Student: How does a binder grip a surface where greasy isoleucines and a tyrosine lie among lysines, arginines and acids? That is the problem at this site on a receptor protein-tyrosine kinase from jawed vertebrates, and the binder is a nanobody.

The target: LPTSVGGACVLPCLPAFINDPIFQLQGGKIPIRWTAPEAIAYRKFTSASDVWSYGVVMWEVMSYGERPYWDMSNQDVIKAIDEGYRLPPPMDCPVALHQLMLDCWQRERADRPKFGQIVNMLDKLIRNPNTLKRTGGETAV

The starting nanobody: QLQLVESGGGLVQAGGSMRLSCAASRNIENYLMGWHRQAPGKQRELVAKILLRLADYADSVKGRFTISRDNTKNTVYLQMNSLKVEDTAVYYCAAFDFDDDKDYWGQGTQVTVSS

The predicted pose of the binder on its target:
């Protein structure tokens, strides 16, 4: 409740007229850089939003732990993603693997691969060494 | 430091329309913006929110209310159609800053729907 008595809800109780904990909960505690845009906006956390997050983790791994979007602010990241920006291929990242990341980052949830499809695509990449060809065309392996 | 000022409230007959405005003191393009309301004796509740192009609404106002923004004027709007006596409340504009995790609130504007 918004009153002092209403501050006895499921969250730390504050005087009701100072803060709206629902607004804070909707915006706070979300790892913005790893979170699908609809999950940020609507708090709709689905397998499709998890797929987006998985794509960012793949990018992080292939970048040897670089921070996604580097020093961009969270608000700048949100805007950039909305405008169509996507993380570039990490150094020496196979072209096909970066394409899989881009597929995970489709704006429309329905266009993203399912996890089963991701596993199958990763399997195919491992079984065919030519698909591991790095960005820039160098065959190091 | 972000300041929000609501306007456009007043008295309206049931079935009528009204448009609320929320003027911000700075660029709000990347903020999560929203409208909340508090009826007498009731809890403040979320009415509508918008992030960039993505808008969402409370079930009680879906199809009747529309949130929009004009970034060139640093203003968020709430178009309220088919108003009901139950929509009578003080309406508050709110903003959430994803960079500092802080809420900003306006002072509120009264909307009174008479039957």
């Amino acid at each position: 409740l918004p009153t002092s008595v209403g501050g006895a809800c499921v969250l730390p109780c504050l005087p009701a007229f100072i803060n709206d904990p629902i607004f804070q909960l909707q915006g706070g505690k979300i790892p913005i850089r790893w979170t699908a845009p609809e999950a940020i906006a609507y708090r709709k956390f689905t397998s499709a939003s998890d797929v987006w997050s998985y794509g960012v983790v793949m990018w992080e791994v292939m970048s040897y732990g670089e921070r996604p979007y580097w020093d961009m602010s969270n608000q700048d990241v949100i805007k950039a993603i909305d405008e169509g920006y996507r993380l570039p291929p990490p150094m020496d990242c196979p072209v096909a693997l970066h394409q899989l990341m881009l597929d995970c980052w489709q704006r429309e949830r329905a266009d993203r691969p399912k996890f089963g499809q991701i596993v199958n695509m990763l399997d195919k990449l491992i079984r065919n060494p030519n698909t591991l060809k790095r960005t820039g065309g160098e065959t190091a392996v | 430091q972000l300041q929000l000022v609501e306007s456009g409230g007043g008295l309206v007959q049931a079935g009528g329309s009204m448009r609320l405005s929320c003027a911000a003191s700075r660029n709000i393009e990347n903020y999560l913006m929203g409208w909340h309301r508090q009826a007498p004796g009731k809890q403040r509740e979320l009415v509508a929110k918008i992030l960039l192009r993505l808008a969402d609404y409370a079930d009680s106002v879906k199809g009747r209310f529309t949130i929009s923004r004009d970034n060139t004027k640093n203003t968020v709007y709430l178009q309220m159609n088919s108003l009901k006596v139950e929509d009578t409340a003080v309406y508050y504009c709110a903003a959430f800053d994803f960079d500092d995790d802080k809420d900003y609130w306006g002072q509120g504007t009264q909307v009174t729907v008479s039957s």

Tutor: In principle, it must cover the nonpolar groups while leaving the charges a partner or access to water. Every structure and effect on binding here comes from computation, not experiment. Numbering runs sequentially along each chain, without an antibody scheme, and all mutations are in the binder.

Student: What does Ala55Ile do, in CDR2?

Tutor: Predicted affinity increases. The starting design has no reliable placement on the target, whereas this mutant settles with a backbone hydrogen bond from Ile55 to target Tyr42. The branched side chain may help indirectly by shaping the loop. It is carried forward.

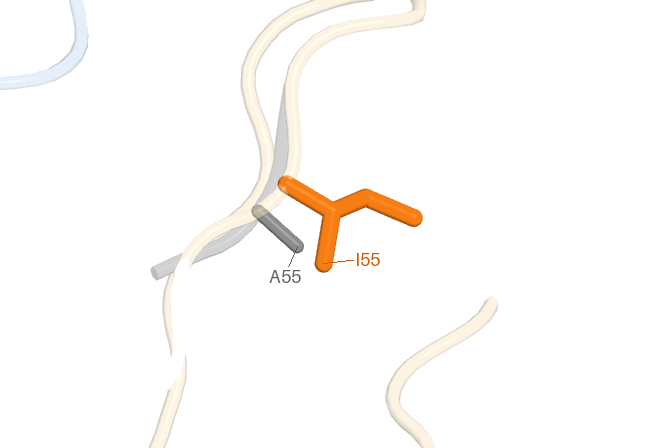
Ala55Ile, with the old side chain gray and the new one orange; target residues, blue in close-ups, are too distant to appear here. Here and below, any dashes link polar atoms that lie close in one sampled model; the discussion ignores those that don't recur across predictions.

Student: And Leu54Ile + Asp101Asn, in CDR2 and CDR3?

Tutor: That is a poorer predicted binder than the best design so far. Leu54 lies against target Pro37, Glu38, Ala41 and Tyr42, and Asp101 forms a salt bridge with target Lys29. With one reshaped and the other neutralized, the placement becomes uncertain. Either could be responsible, and the pair is dropped.

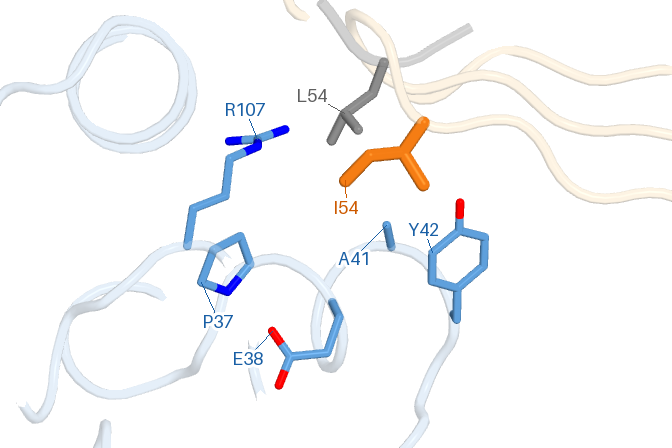
Leu54Ile beside target Pro37, Glu38, Ala41 and Tyr42.

Student: What about Leu32Phe + Asp97Ser?

Tutor: It is predicted to bind far worse and is set aside. In CDR1, Leu32 rests on target Phe23, while Asp97 in CDR3 grazes target Gln75. The mutant has no dependable binding mode. Crowding by the new ring or loss of the carboxylate could be the cause.

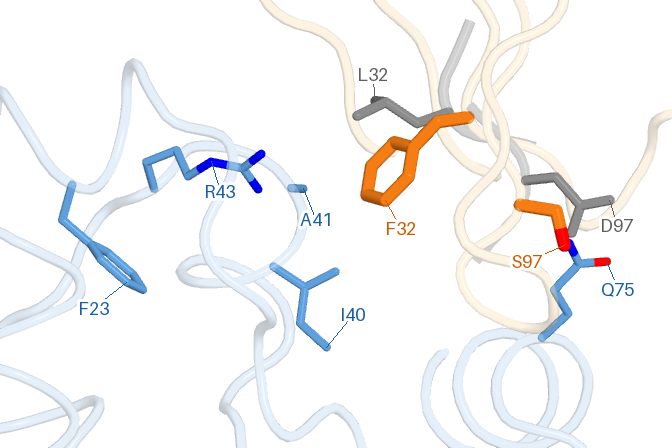
Leu32Phe + Asp97Ser, with target residues including Phe23 and Gln75.

Student: How does Ala94Ile + Phe96Ile + Phe98Tyr fare, all in CDR3?

Tutor: Predicted affinity decreases, so none is kept. Ala94 and Phe96 both touch target Phe23. Phe98 nestles among target Ile32, Ile40, Gln75 and Ile78, its backbone hydrogen bonding to target Asn74 and Gln75. The mutant cannot be placed confidently. A hydroxyl may be unwelcome among isoleucines, but the other two mutations could matter as much.

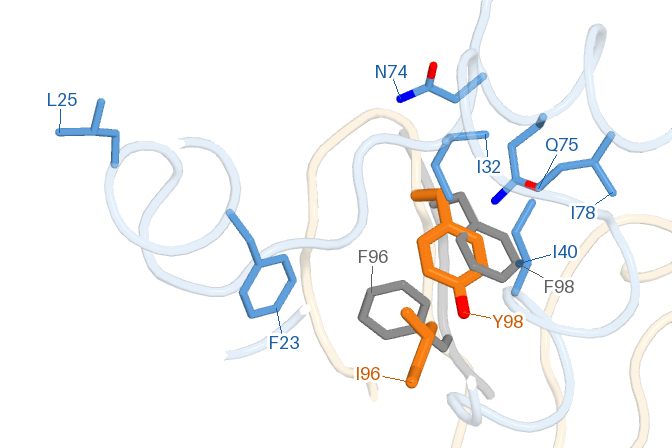
Phe96Ile + Phe98Tyr near target Phe23, Ile32, Ile40 and Ile78.

Student: And Asp103Glu alone, further along CDR3?

Tutor: Predicted affinity is essentially unchanged. The longer acid trades target Phe23 for Pro15, and the nanobody shifts so that its Asn30 hydrogen bonds to the backbone of target Gln75, which its Tyr31 also touches. These exchanges seem to balance out, and Asp103 stays.

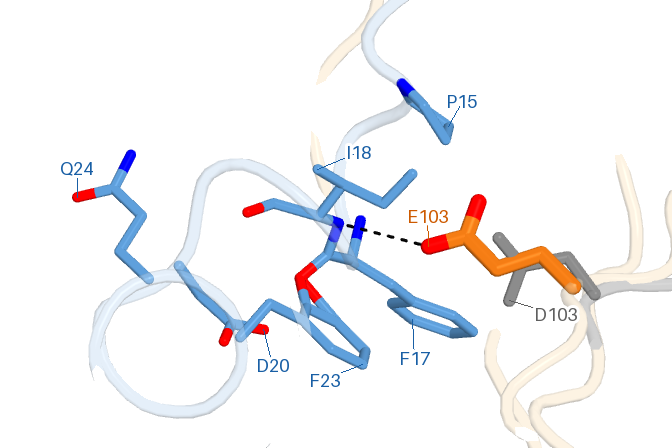
Asp103Glu near target Pro15, Phe17 and Phe23.

Student: What happens with Leu51Phe + Phe98Tyr + Asp101Lys?

Tutor: It is much less likely to bind, by the model, and is discarded. Leu51 in CDR2 fits against target Ala41 and Ile78, where a ring may be too bulky. Position 98 again gains a hydroxyl, and the acid paired with target Lys29 becomes a like charge. No convincing complex emerges to distinguish these explanations.

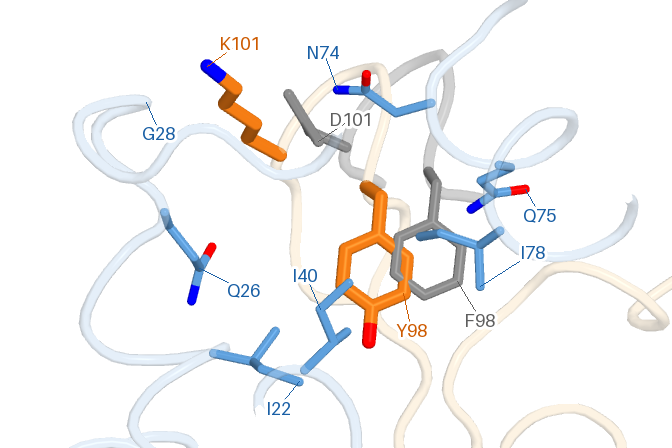
Phe98Tyr + Asp101Lys, with target residues including Gln26, Ile40 and Ile78.

Student: And Leu51Phe + Leu54Ile + Phe96Trp?

Tutor: This is predicted to weaken binding greatly, so the best design so far still carries only Ala55Ile. The two leucines cover helical target surface around Ala41, and Phe96 meets target Phe23. All three replacements remain hydrophobic, yet the defined placement is lost, suggesting that shape matters as well as greasiness.

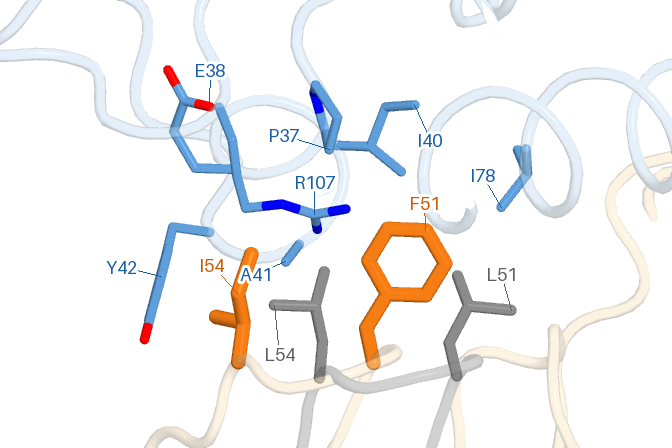
Leu51Phe + Leu54Ile beside target Pro37, Ala41, Tyr42 and Ile78.

Student: What does Asn30Val + Asp101Asn do?

Tutor: It is a far better predicted binder, and both mutations are carried forward. In CDR1, Asn30 touches target Gln75 and Lys79; valine keeps both and also reaches target Ile78, plausibly a good partner for its methyl groups. Asn101 still touches target Lys29, without the salt bridge.

The nanobody also shifts. Its Leu32 meets target Phe17, its His36 touches target Ala16 and hydrogen bonds to that backbone, and its Phe98 lets go of target Gln75. Neither mutation can be credited alone.

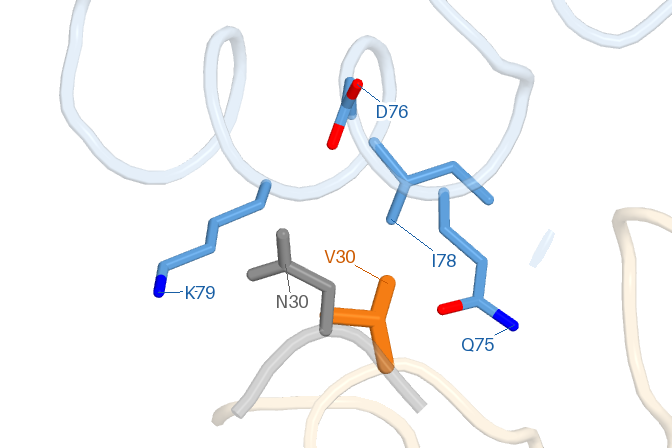
Asn30Val beside target Gln75, Ile78 and Lys79.

Student: How about Arg53His + Asp56Met + Phe98Trp?

Tutor: Predicted affinity decreases sharply, and the mutant is rejected. In CDR2, Arg53 forms a salt bridge with target Asp82, despite sitting near the positive target Arg107, and Asp56 leans on target Tyr42. The mutant finds no reliable placement. Mostly neutral histidine would probably lose that bridge, and tryptophan may overfill the space among the target isoleucines.

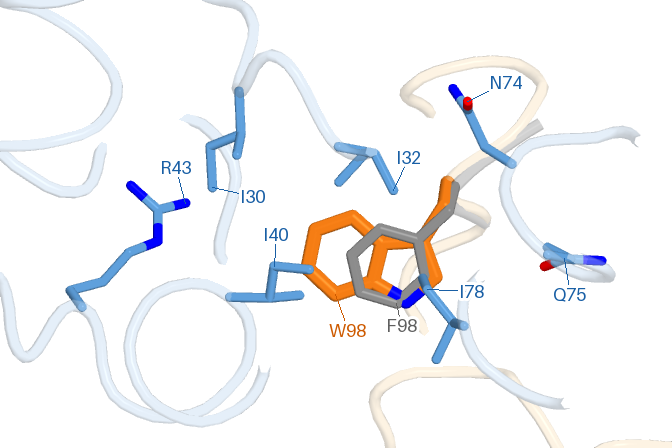
Phe98Trp among target Ile32, Ile40, Asn74 and Ile78.

Student: And Asp103Met?

Tutor: It is predicted to bind worse and is not kept. Asp103 now touches target Pro15 and Ala16, hydrogen bonding to the latter's backbone. Methionine lacks the carboxylate and makes no lasting contact. Binder His36 also loses target Ala16, and binder Leu32 loses target Phe17, although these losses need not be what causes the decline.

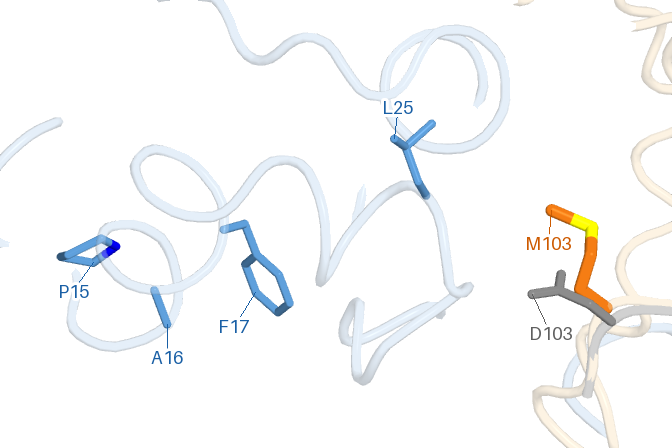
Asp103Met near target Pro15, Ala16 and Phe17.

Student: What about Phe98Gln + Asp99Thr?

Tutor: That is a much poorer predicted binder, so both are dropped. Phe98 sits among the target isoleucines, while Asp99 hydrogen bonds to the backbone of target Asn74 and Gln75. The mutant's position is unresolved. A polar amide probably suits the greasy patch badly, and threonine may not reproduce the acid's bonds.

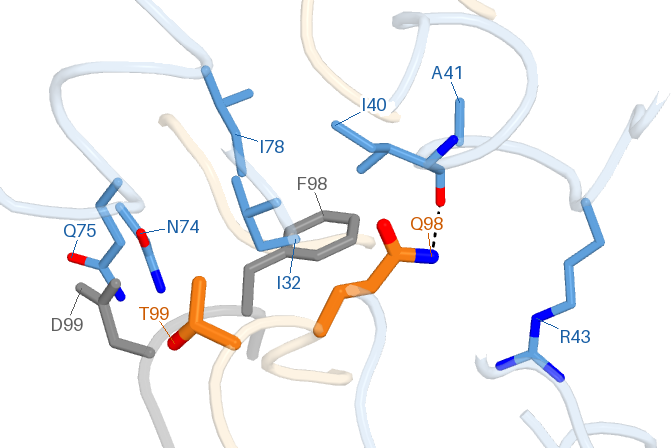
Phe98Gln + Asp99Thr near target Ile32, Ile40, Asn74 and Gln75.

Student: And Tyr31Leu + Phe98Leu?

Tutor: It is predicted to bind far worse and is also dropped. Position 31 in CDR1 only brushes target Gln75 either way. Leu98 keeps target Ile78 but loses Ile32, Ile40 and the bond to Asn74. Elsewhere, binder Val30, His36 and Trp105 lose contacts with target Ile78, Phe17 and Leu14, respectively. The smaller residue at 98 is the likelier cause, though it is not isolated.

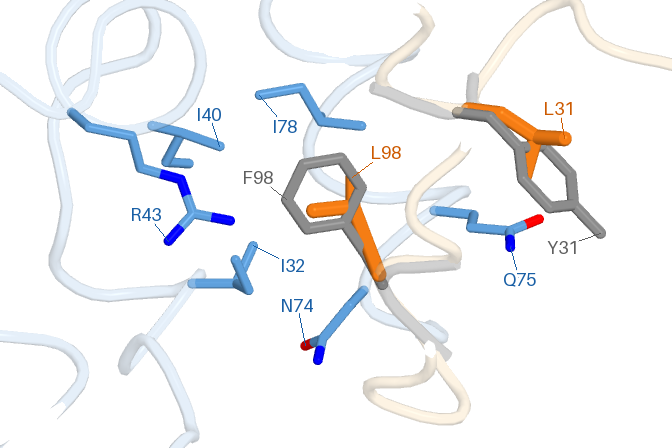
Tyr31Leu + Phe98Leu near target Ile32, Ile40, Gln75 and Ile78.

Student: What does Phe98Val do by itself?

Tutor: Predicted affinity decreases steeply, so Phe98 stays. Valine touches target Ile32, Asn74, Gln75 and Ile78 and preserves the backbone bond to Asn74. It loses target Ile40, which binder Leu51 picks up. The contacts hardly explain so large a drop; perhaps the flat ring fills this space more snugly.

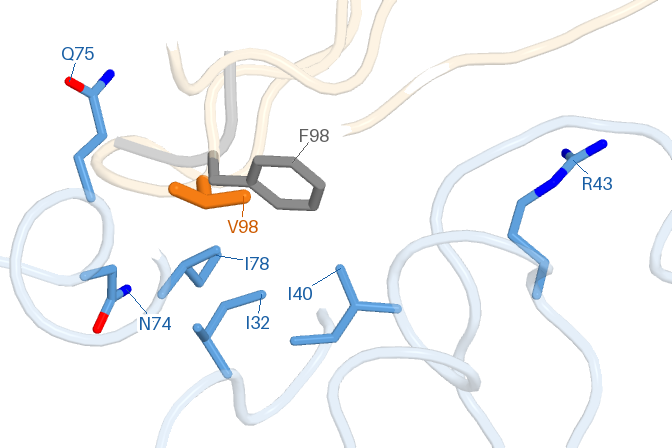
Phe98Val among target Ile32, Ile40, Asn74 and Ile78.

Student: How does Met33Val + Asp56Glu + Asp103Glu fare?

Tutor: It is predicted to strengthen binding and becomes the best design so far. Glu56 keeps the contact with target Tyr42 and, being one methylene longer, reaches target Lys44 for a salt bridge. That is a plausible source of the gain, though not an isolated one.

In CDR1, Met33 skims target Phe17, whereas Val33 has no persistent partner. Glu103 gives up target Pro15 and Ala16, and binder Leu32 and His36 lose the same contacts as with Asp103Met, so those losses alone do not decide the outcome.

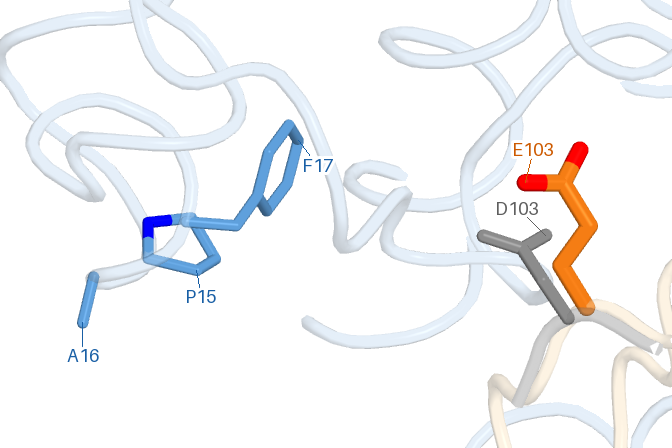
Asp103Glu near target Pro15, Ala16 and Phe17.

Student: And Tyr31Phe + Ile55Thr + Lys102Arg?

Tutor: Predicted binding stays about level, and they are not adopted. Before and after, position 31 just grazes target Gln75, position 55 just grazes target Tyr42, and position 102 in CDR3 has no consistent partner. Such peripheral positions seem to tolerate these changes.

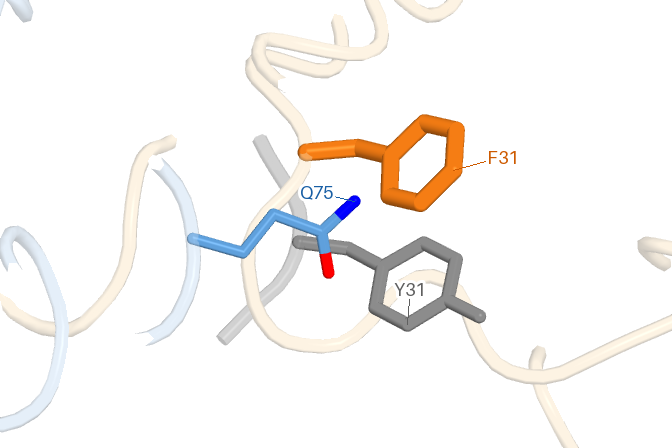
Tyr31Phe beside target Gln75.

Student: Which design comes out best overall?

Tutor: The one carrying Asn30Val + Met33Val + Ala55Ile + Asp56Glu + Asp101Asn + Asp103Glu. It is a far better predicted binder than the start, with a confidently modelled interface.

Its sequence: QLQLVESGGGLVQAGGSMRLSCAASRNIEVYLVGWHRQAPGKQRELVAKILLRLIEYADSVKGRFTISRDNTKNTVYLQMNSLKVEDTAVYYCAAFDFDDNKEYWGQGTQVTVSS

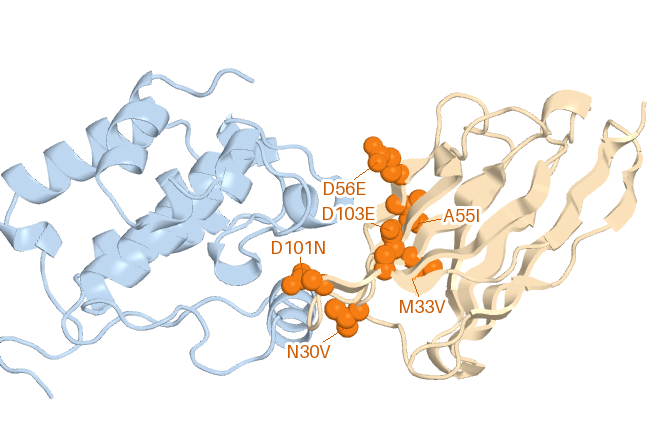
The final complex, with the target pale blue, the binder pale orange and side chains that differ from the start as orange spheres.

Student: So what does this target want from a binder?

Tutor: The predictions favor a closely fitted hydrophobic center. Phenylalanine at 98 lies against target Ile32, Ile40 and Ile78. Binder Val30, Leu51 and Leu52 also gather around that Ile78, while Leu54 covers target Pro37, Ala41 and Tyr42.

Around this center, they favor complementary charges: binder Glu29, Arg53 and Glu56 pair with target Lys79, Asp82 and Lys44, respectively. Hydrogen bonds join binder Lys49 to the backbone of target Ala41, Asp97 to target Gln75, and Asp99 to the backbone of target Asn74 and Gln75. Most of these roles are inferred from contacts rather than single mutations.

Above all, the predictions argue against replacing Phe98, since every mutant that does so fares worse. They also disfavor methionine at 103 and, less certainly because those mutations come in groups, aromatic rings in place of binder Leu32 or Leu51 and a positive charge facing target Lys29.